# Recognizing a polar surface on DOPA 4,5-dioxygenase with a nanobody

Charged side chains and exposed peptide groups are well served by water, and a binder that covers them must replace the interactions it takes away. This site on a bacterial DOPA 4,5-dioxygenase posed that problem where a helix runs into a loop, setting aspartates, a lysine and an arginine beside a short nonpolar stretch. All structures and binding effects described here came from computation, and none was measured.

Target sequence: MEKDIIKITGFHAHVYFDPMSREAATRIREGLDTKFDVRLGRWHDQPVGPHPKAMYQVAFLPNQFDKVVPWLMLNREGLVILVHPETGNDVADHTDNSLWLGEKLELNIDFLRR

Starting nanobody: QVQLVESGGGLVQPGGSLRLSCAASGFAFENHSMGWFRQDPGKEREFVAALLSDGGTTAYADSVKGRFTISRDNAKNTLYLQMNNPKPEDTAVYYCARINPLFRRFNADEFPYWGQGTQVTVSS

The predicted pose of the binder on its target:
């Protein structure tokens, strides 16, 4: 059965990094901040929740998707980025509904089944 | 560098009008949600009005609905607050800010870019 995209209330992007790429993550973060209507989460220098490495979250409304995601495709400097919708189903949003720029990382999905 | 500069404050009579301006630079102004806040000495900043980046969605504090209007001019990188029929309780320092479109409350720690403020005094 076709699912209605009206169920998408927003999106998250997660920009993953390590100590050697933290400067690139900083440049991406500054670009997002100056160019797009996004909410930037805190820096997580340690794994948190389902995320297997350091990252920060970027939250945005659906009207920003076609601006933010193409910019990330061209300007991520090789960093891995997870983009997912907010549908109310956290497991599906991080699995079947997810979009990966670069390699796909193994998330701790069991953390989301609570 | 993000800069926000408020102007247009001053003394106004109850029932009169005043228009505040906020000149913005250092970011893509037309793509960002913006808001007005105000603060009495010794109190927390309180929300006044928001204009979201979709170009039309606004929100107002109950205390100013029907009297204040938020608007923007993207060609001039300027945010406005039209204050009609002001009351003595509207006396405050008014600040413009870039706001988070996904927020559920307003506090200074969530919005890192604020102007210096402009004083509005409504005579009693």
């Amino acid at each position: 059965m076709e699912k209605d995209i009206i169920k998408i209330t927003g999106f998250h992007a997660h920009v993953y990094f390590d100590p050697m790429s933290r400067e690139a993550a900083t440049r991406i973060r500054e670009g997002l901040d100056t160019k797009f209507d996004v909410r930037l989460g805190r820096w997580h220098d340690q794994p948190v929740g389902p995320h297997p490495k350091a990252m920060y979250q970027v939250a945005f409304l659906p009207n920003q998707f076609d601006k933010v995601v193409p910019w990330l495709m061209l300007n991520r400097e090789g960093l891995v980025i997870l983009v997912h919708p907010e549908t109310g189903n956290d497991v599906a949003d991080h699995t079947d509904n997810s979009l990966w720029l670069g390699e796909k990382l193994e998330l701790n999905i069991d953390f989301l089944r609570r | 560098q993000v800069q926000l500069v408020e102007s247009g404050g001053g003394l106004v009579q109850p029932g009169g009008s005043l228009r505040l301006s906020c000149a913005a630079s250092g970011f893509a102004f037309e793509n960002h949600s913006m808001g007005w806040f105000r603060q009495d000495p010794g109190k927390e900043r309180e929300f006044v009005a928001a204009l979201l980046s979709d170009g039309g969605t606004t929100a107002y504090a109950d205390s100013v609905k029907g009297r204040f209007t938020i608007s923007r001019d993207n060609a001039k990188n300027t945010l406005y607050l039209q204050m009609n029929n002001p009351k003595p309780e509207d006396t405050a320092v008014y600040y413009c800010a870039r706001i988070n479109p996904l927020f559920r409350r307003f506090n200074a720690d969530e919005f890192p870019y604020w102007g210096q403020g402009t004083q509005v005094t409504v005579s009693s």

Residues are numbered sequentially along each chain, without an antibody scheme. In the starting model, the nanobody's CDR1 lay along target residues Asp33 to Asp37, and CDR2 also met Asp37. CDR3 reached from target Asp33 across to Arg39, Ala59, Phe60 and Leu61.

## Trial 1: L102V

With the starting nanobody as the baseline, L102V lowered predicted affinity. Leu102 in CDR3 had rested against target Ala59, Phe60 and Leu61. Valine is a carbon shorter and may have covered that patch less well in this version of the loop, but the variant could not be placed reliably, leaving its contacts unknown. The starting nanobody remained the working design.

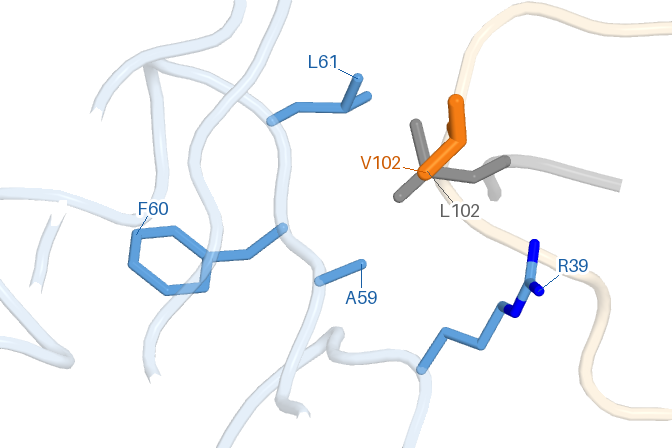
L102V near target Arg39, Ala59, Phe60 and Leu61, with the old side chain gray, the new one orange and target residues blue. Only one of the repeated predictions is pictured each time, with dashes for its possible hydrogen bonds; the text goes by what most predictions agree on, which may be fewer bonds.

## Trial 2: P101S

The result for P101S was that predicted binding improved. Pro101 in CDR3 had only leaned against target Asp37, whereas serine hydrogen-bonded to it through both backbone and side chain. Proline has neither an amide hydrogen nor a hydroxyl, so serine probably compensated the carboxylate better for lost water.

The backbone bond from binder Ser33 to target Asp37 disappeared, as did the contact of binder Asn100 with target Arg39. P101S entered the working design.

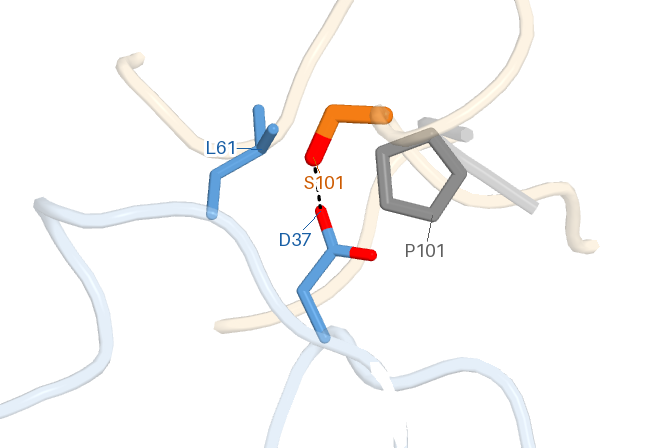
P101S beside target Asp37 and Leu61.

## Trial 3: A28I + L102V

What A28I + L102V did was boost predicted binding. In CDR1, Ile28 kept alanine's backbone hydrogen bond to target Thr34 and its contact with Lys35, while offering more hydrocarbon to that lysine. In CDR3, Val102 retained target Arg39, Ala59 and Phe60 but released Leu61. Nearby, binder Asn100 settled against target Val38 and Arg39, and binder Glu110 formed a salt bridge with that arginine.

Valine had been unfavorable in the first trial, so either Ile28 outweighed its cost or it suited the loop better once Ser101 was present. Both swaps were carried forward.

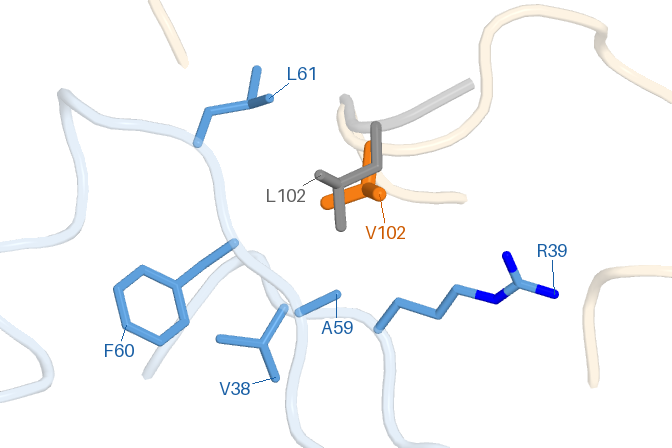
L102V among target Val38, Arg39, Ala59, Phe60 and Leu61.

## Trial 4: D54E

D54E gave essentially no change in predicted binding. Asp54 in CDR2 had grazed target Asn63, and the longer glutamate reached Lys67 to form a salt bridge. Meanwhile, binder Glu110 lost its bridge to target Arg39, and binder Asn100 left target Val38 and Arg39. Gains and losses may have cancelled, and the swap was not kept.

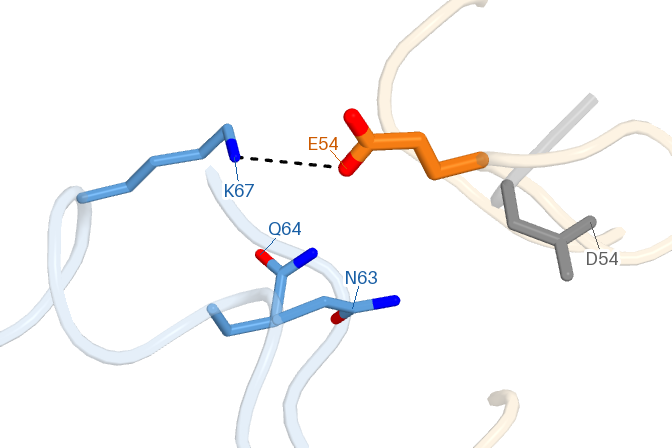
D54E near target Asn63, Gln64 and Lys67.

## Trial 5: N100T

Relative to the working design, N100T raised predicted affinity. Asn100 in CDR3 had lain against target Val38 and Arg39, but threonine instead hydrogen-bonded to Asp37. The salt bridge from binder Glu110 to target Arg39 was lost. Another partner for the aspartate was plausibly worth more than an ion pair that had to compete with water. Thr100 joined the working design.

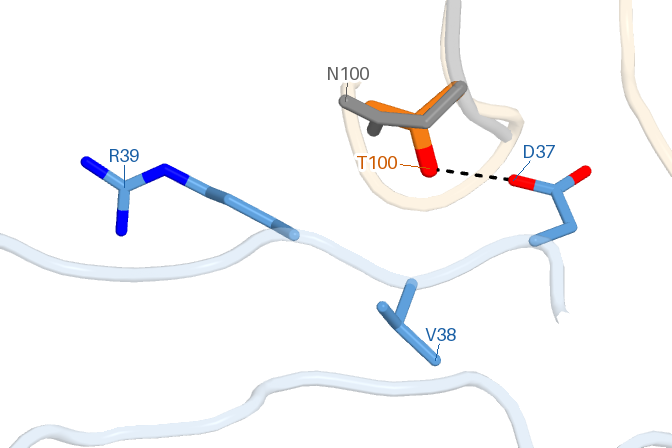
N100T beside target Asp37, Val38 and Arg39.

## Trial 6: V102I

For V102I, the finding was that modelled binding deteriorated. The added carbon at this CDR3 position brought contact with target Leu61 and preserved Ala59 and Phe60, but contact with Arg39 was lost. Reaching farther along the nonpolar patch apparently did not repay leaving the arginine. Val102 stayed.

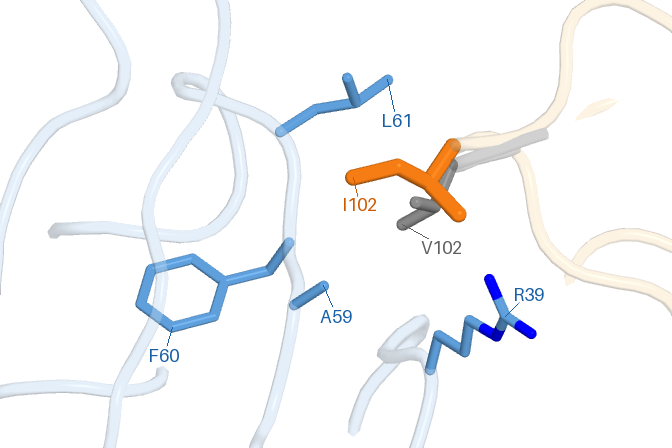
V102I against target Arg39, Ala59, Phe60 and Leu61.

## Trial 7: D54E + D109S

In effect, D54E + D109S left predicted binding as it was. Glu54 in CDR2 made fuller contact with target Asn63 than aspartate had, while CDR3 position 109 had no lasting partner on the target before or after. Binder His32 lost contact with target Thr34. These changes seemed too peripheral to matter, and neither swap was retained.

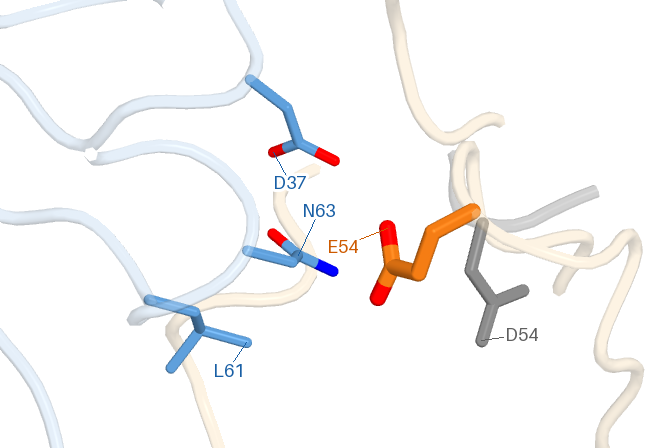
D54E with target Asp37, Leu61 and Asn63.

## Trial 8: F103N + R105G

F103N + R105G made a far worse predicted binder. Phe103 in CDR3 had pressed against target Arg39, which the smaller asparagine only brushed. An aromatic ring offers arginine a broad surface that an amide cannot match.

Binder position 105 had no persistent target contact in either form, although glycine could have loosened the loop. The damage could not be assigned to one swap, and both were discarded.

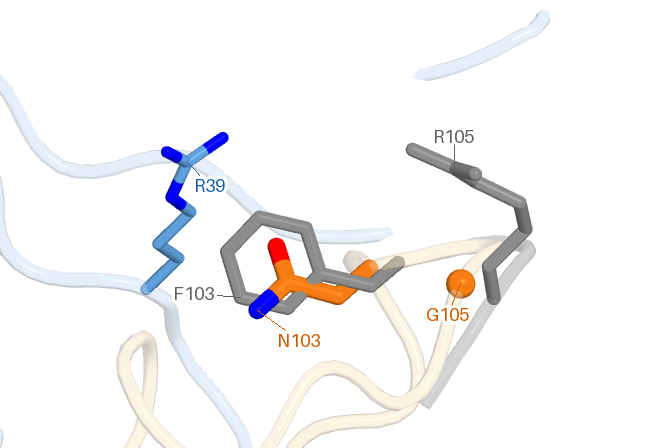
F103N + R105G near target Arg39.

## Trial 9: S53T + T57R

Against the working design, S53T + T57R lowered computed affinity. In CDR2, Thr53 touched and hydrogen-bonded to target Asp37 just as serine had, and position 57 made no sustained target contact with either side chain. The contacts did not explain the decline, and the working design was unchanged.

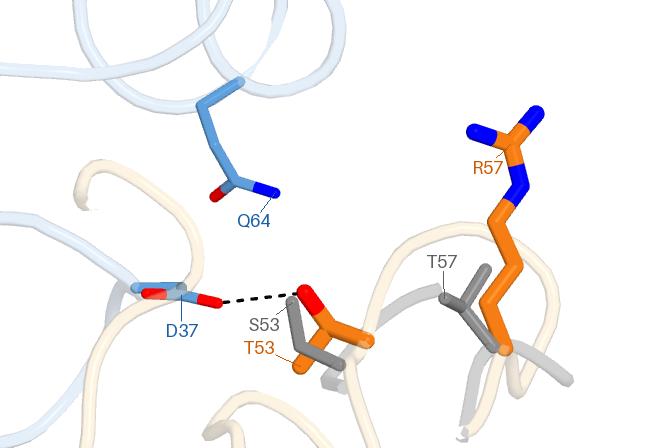
S53T + T57R near target Asp37 and Gln64.

## Trial 10: D54E

The outcome for D54E, now tried alone with Thr100 in place, was that predicted binding held steady. Glutamate turned CDR2's glancing contact with target Asn63 into a closer one, this time without a salt bridge to Lys67. Extra reach at this edge again appeared to offer little, and Asp54 stayed.

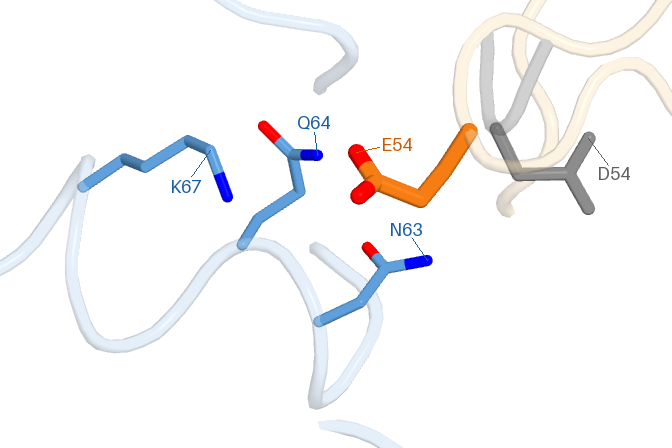
D54E alongside target Asn63, Gln64 and Lys67.

## Trial 11: S101P

What S101P did was sharply reduce predicted binding. Restoring proline in CDR3 removed serine's backbone and side-chain bonds to target Asp37 and left only a faint touch on Leu61. Binder Thr100 also lost its bond to Asp37, and binder Val102 withdrew from target Arg39 and Phe60.

Thr100 now lay against target Val38 and Arg39, and binder Glu110 regained its salt bridge to the arginine, but these did not compensate. Proline's rigid ring probably disturbed its neighbors as well as removing donors. Ser101 was retained.

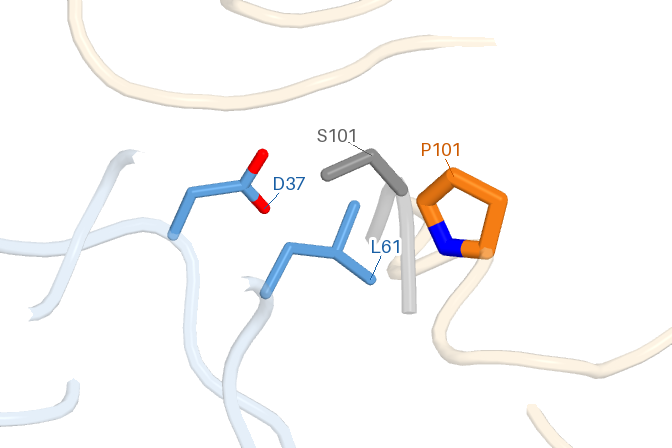
S101P beside target Asp37 and Leu61.

## Trial 12: I28T + V102L

I28T + V102L produced a much poorer binder in the model. Thr28 in CDR1 preserved the backbone bond to target Thr34 but lost isoleucine's contact with Lys35, and binder His32 parted from Thr34. Leu102 in CDR3 added target Leu61 to the contacts valine had made.

Lost nonpolar cover for the lysine, crowding by leucine in the altered CDR3, or both could have been responsible. Neither swap was kept.

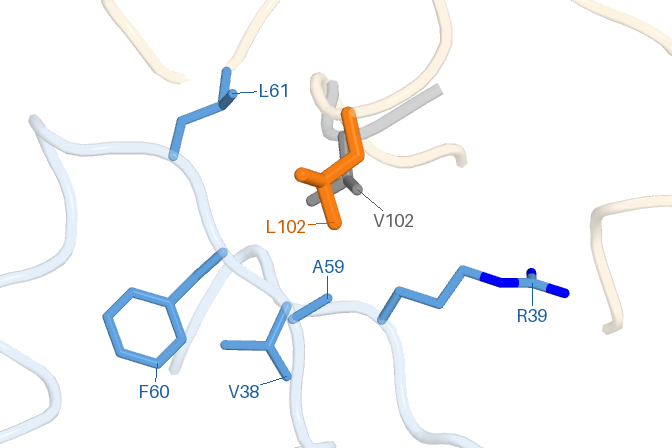
V102L among target Val38, Arg39, Ala59, Phe60 and Leu61.

## Trial 13: S33T + Y113R

With the working design as the baseline, S33T + Y113R greatly lowered predicted affinity. Binder Thr33 in CDR1 maintained serine's hydrogen bond to target Asp37. Tyr113 in CDR3 had both rested on and hydrogen-bonded to target Asp33, and arginine replaced those interactions with a salt bridge. Binder Phe27 also lost contact with target Thr34.

A flexible cation may have been a poor substitute for a fitted ring, though threonine's added methyl could also have contributed. The pair was dropped.

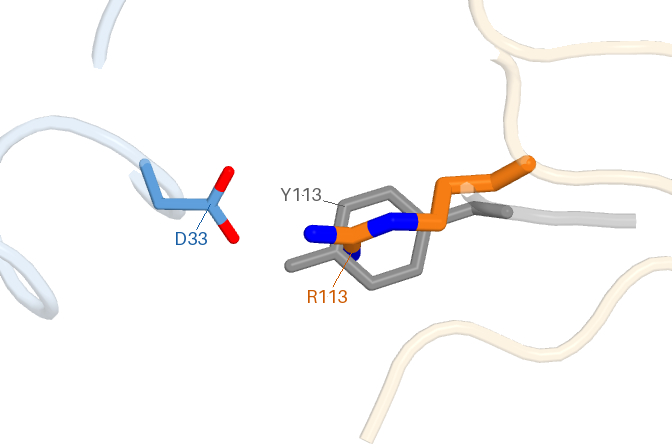
Y113R beside target Asp33.

## Trial 14: G26A + F27I

The result for G26A + F27I was that predicted binding deteriorated severely. In CDR1, Gly26 had skimmed target Thr34 and Phe27 had sat against it. The variant had no dependable placement on the target, so new contacts could not be read. Glycine's backbone freedom or phenylalanine's ring may have supported the loop's shape, and both residues were retained.

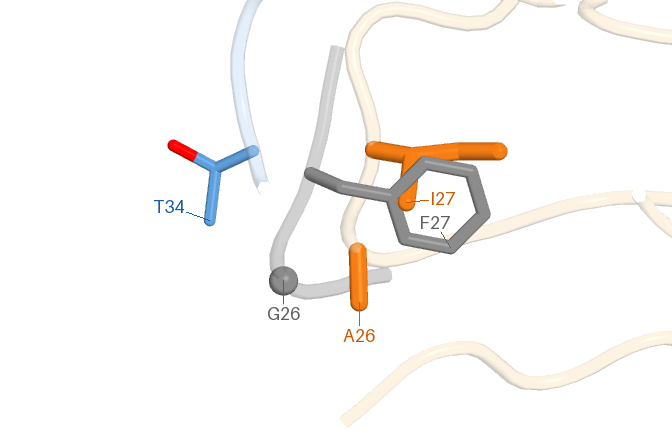
G26A + F27I near target Thr34.

## Trial 15: S33L + S53P

The effect of S33L + S53P was to reduce expected binding greatly. Ser33 in CDR1 and Ser53 in CDR2 had each hydrogen-bonded to target Asp37. Neither replacement side chain can donate such a bond, which probably left the carboxylate poorly satisfied, although the modelled complex was too uncertain to confirm this. The serines stayed.

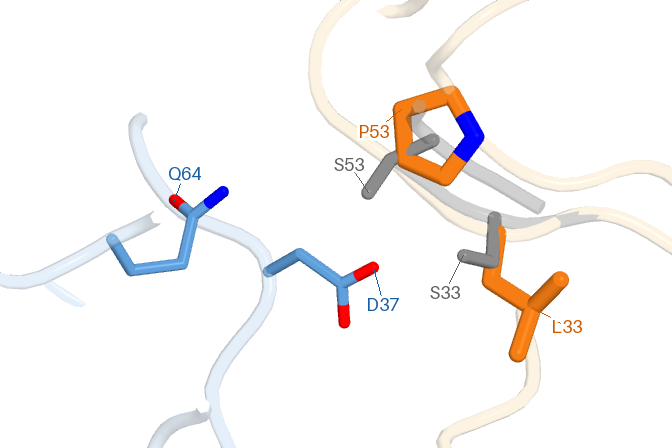
S33L + S53P laid onto the earlier design's pose, with target Asp37 and Gln64.

## Trial 16: S101N

S101N brought no appreciable change in predicted binding. Asn101 in CDR3 gave up serine's bonds to target Asp37 and scarcely reached Leu61, while binder Val102 lost contact with target Arg39. However, binder Arg104 gained a hydrogen bond to the backbone of target Thr9.

Unlike proline, asparagine also left binder Thr100 bonded to Asp37. These differences may explain why the loss of serine was tolerated here. The working design kept Ser101.

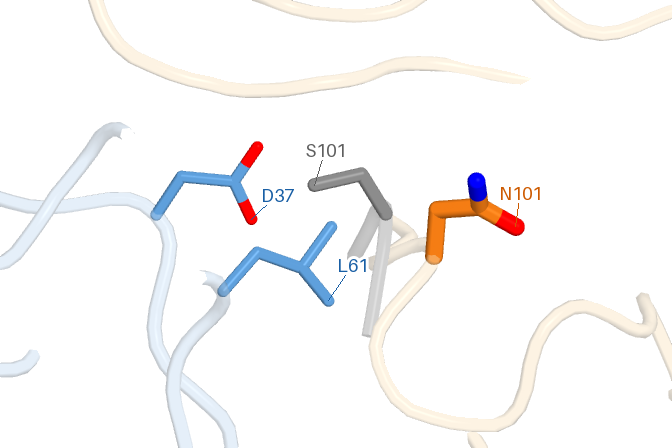
S101N near target Asp37 and Leu61.

## Trial 17: F27H + S101H

Compared with the working design, F27H + S101H lowered predicted affinity by a wide margin. Phe27 in CDR1 had contacted target Thr34, and Ser101 in CDR3 had bonded to target Asp37. No trustworthy arrangement emerged for the variant. A more polar ring at 27 or a bulkier side chain at 101 could have been at fault, and neither swap was adopted.

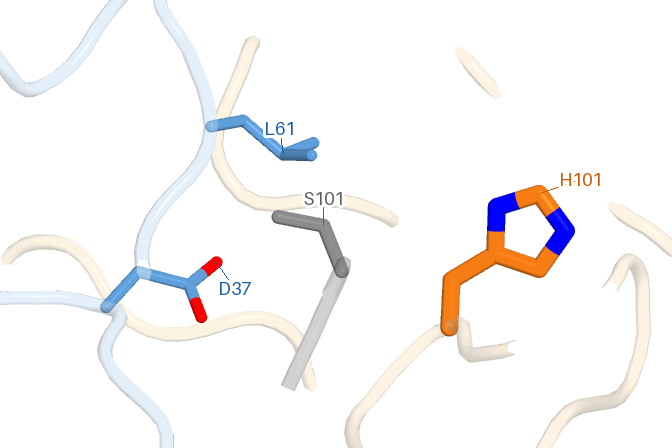
S101H laid onto the earlier design's pose, with target Asp37 and Leu61.

## Trial 18: D109S

For D109S, the finding was that computed binding held steady. Neither aspartate nor serine at this CDR3 position engaged the target consistently, so the charge seemed to matter little. Binder His32 lost contact with target Thr34 at no evident cost. The swap was not carried forward.

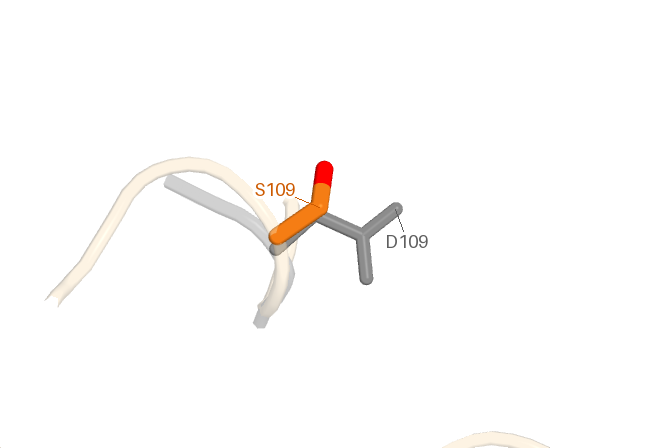
D109S, with no target residue close enough to be drawn.

## The resulting design

The best design overall was the one reached in trial 5, carrying A28I + N100T + P101S + L102V. It was predicted to bind far better than the starting nanobody, and its interface was modelled with confidence.

Final sequence: QVQLVESGGGLVQPGGSLRLSCAASGFIFENHSMGWFRQDPGKEREFVAALLSDGGTTAYADSVKGRFTISRDNAKNTLYLQMNNPKPEDTAVYYCARITSVFRRFNADEFPYWGQGTQVTVSS

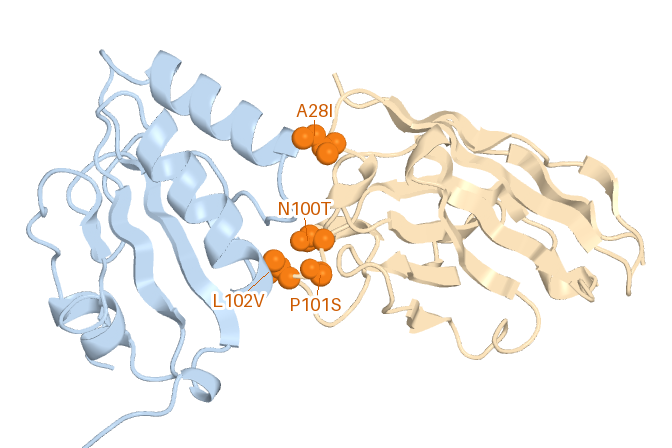
The whole final complex, with the target pale blue, the binder pale orange and side chains that differ from the start as orange spheres.

## What this target asks of a binder

The predictions favored surrounding target Asp37 with small hydroxyl-bearing residues: binder Ser33, Ser53, Thr100 and Ser101. The last two each helped as single swaps. Asparagine was tolerated at 101, whereas proline was disfavored in both comparisons with serine.

Along the end of the target helix, the favored design placed Phe27 against target Thr34 and nonpolar Ile28 against target Lys35. Binder Tyr113 and Arg98 engaged target Asp33, and binder Asn31 and His32 bonded to the target backbone, although positions 31, 32 and 98 were never varied. On the other side, aromatic Phe103 and compact Val102 covered target Arg39. Valine was favored only in the revised design, where larger side chains that reached target Leu61 showed no predicted benefit.

The predictions argued against variants that removed the serines around Asp37, replaced the aromatic residues at binder positions 27, 103 or 113, or made position 28 polar, with the caution that all of this evidence came from paired swaps. Glutamate at binder position 54 and serine at 109 were about neutral. Overall, the models favored short, well-placed hydrogen-bond donors flanked by fitted nonpolar side chains over additional salt bridges.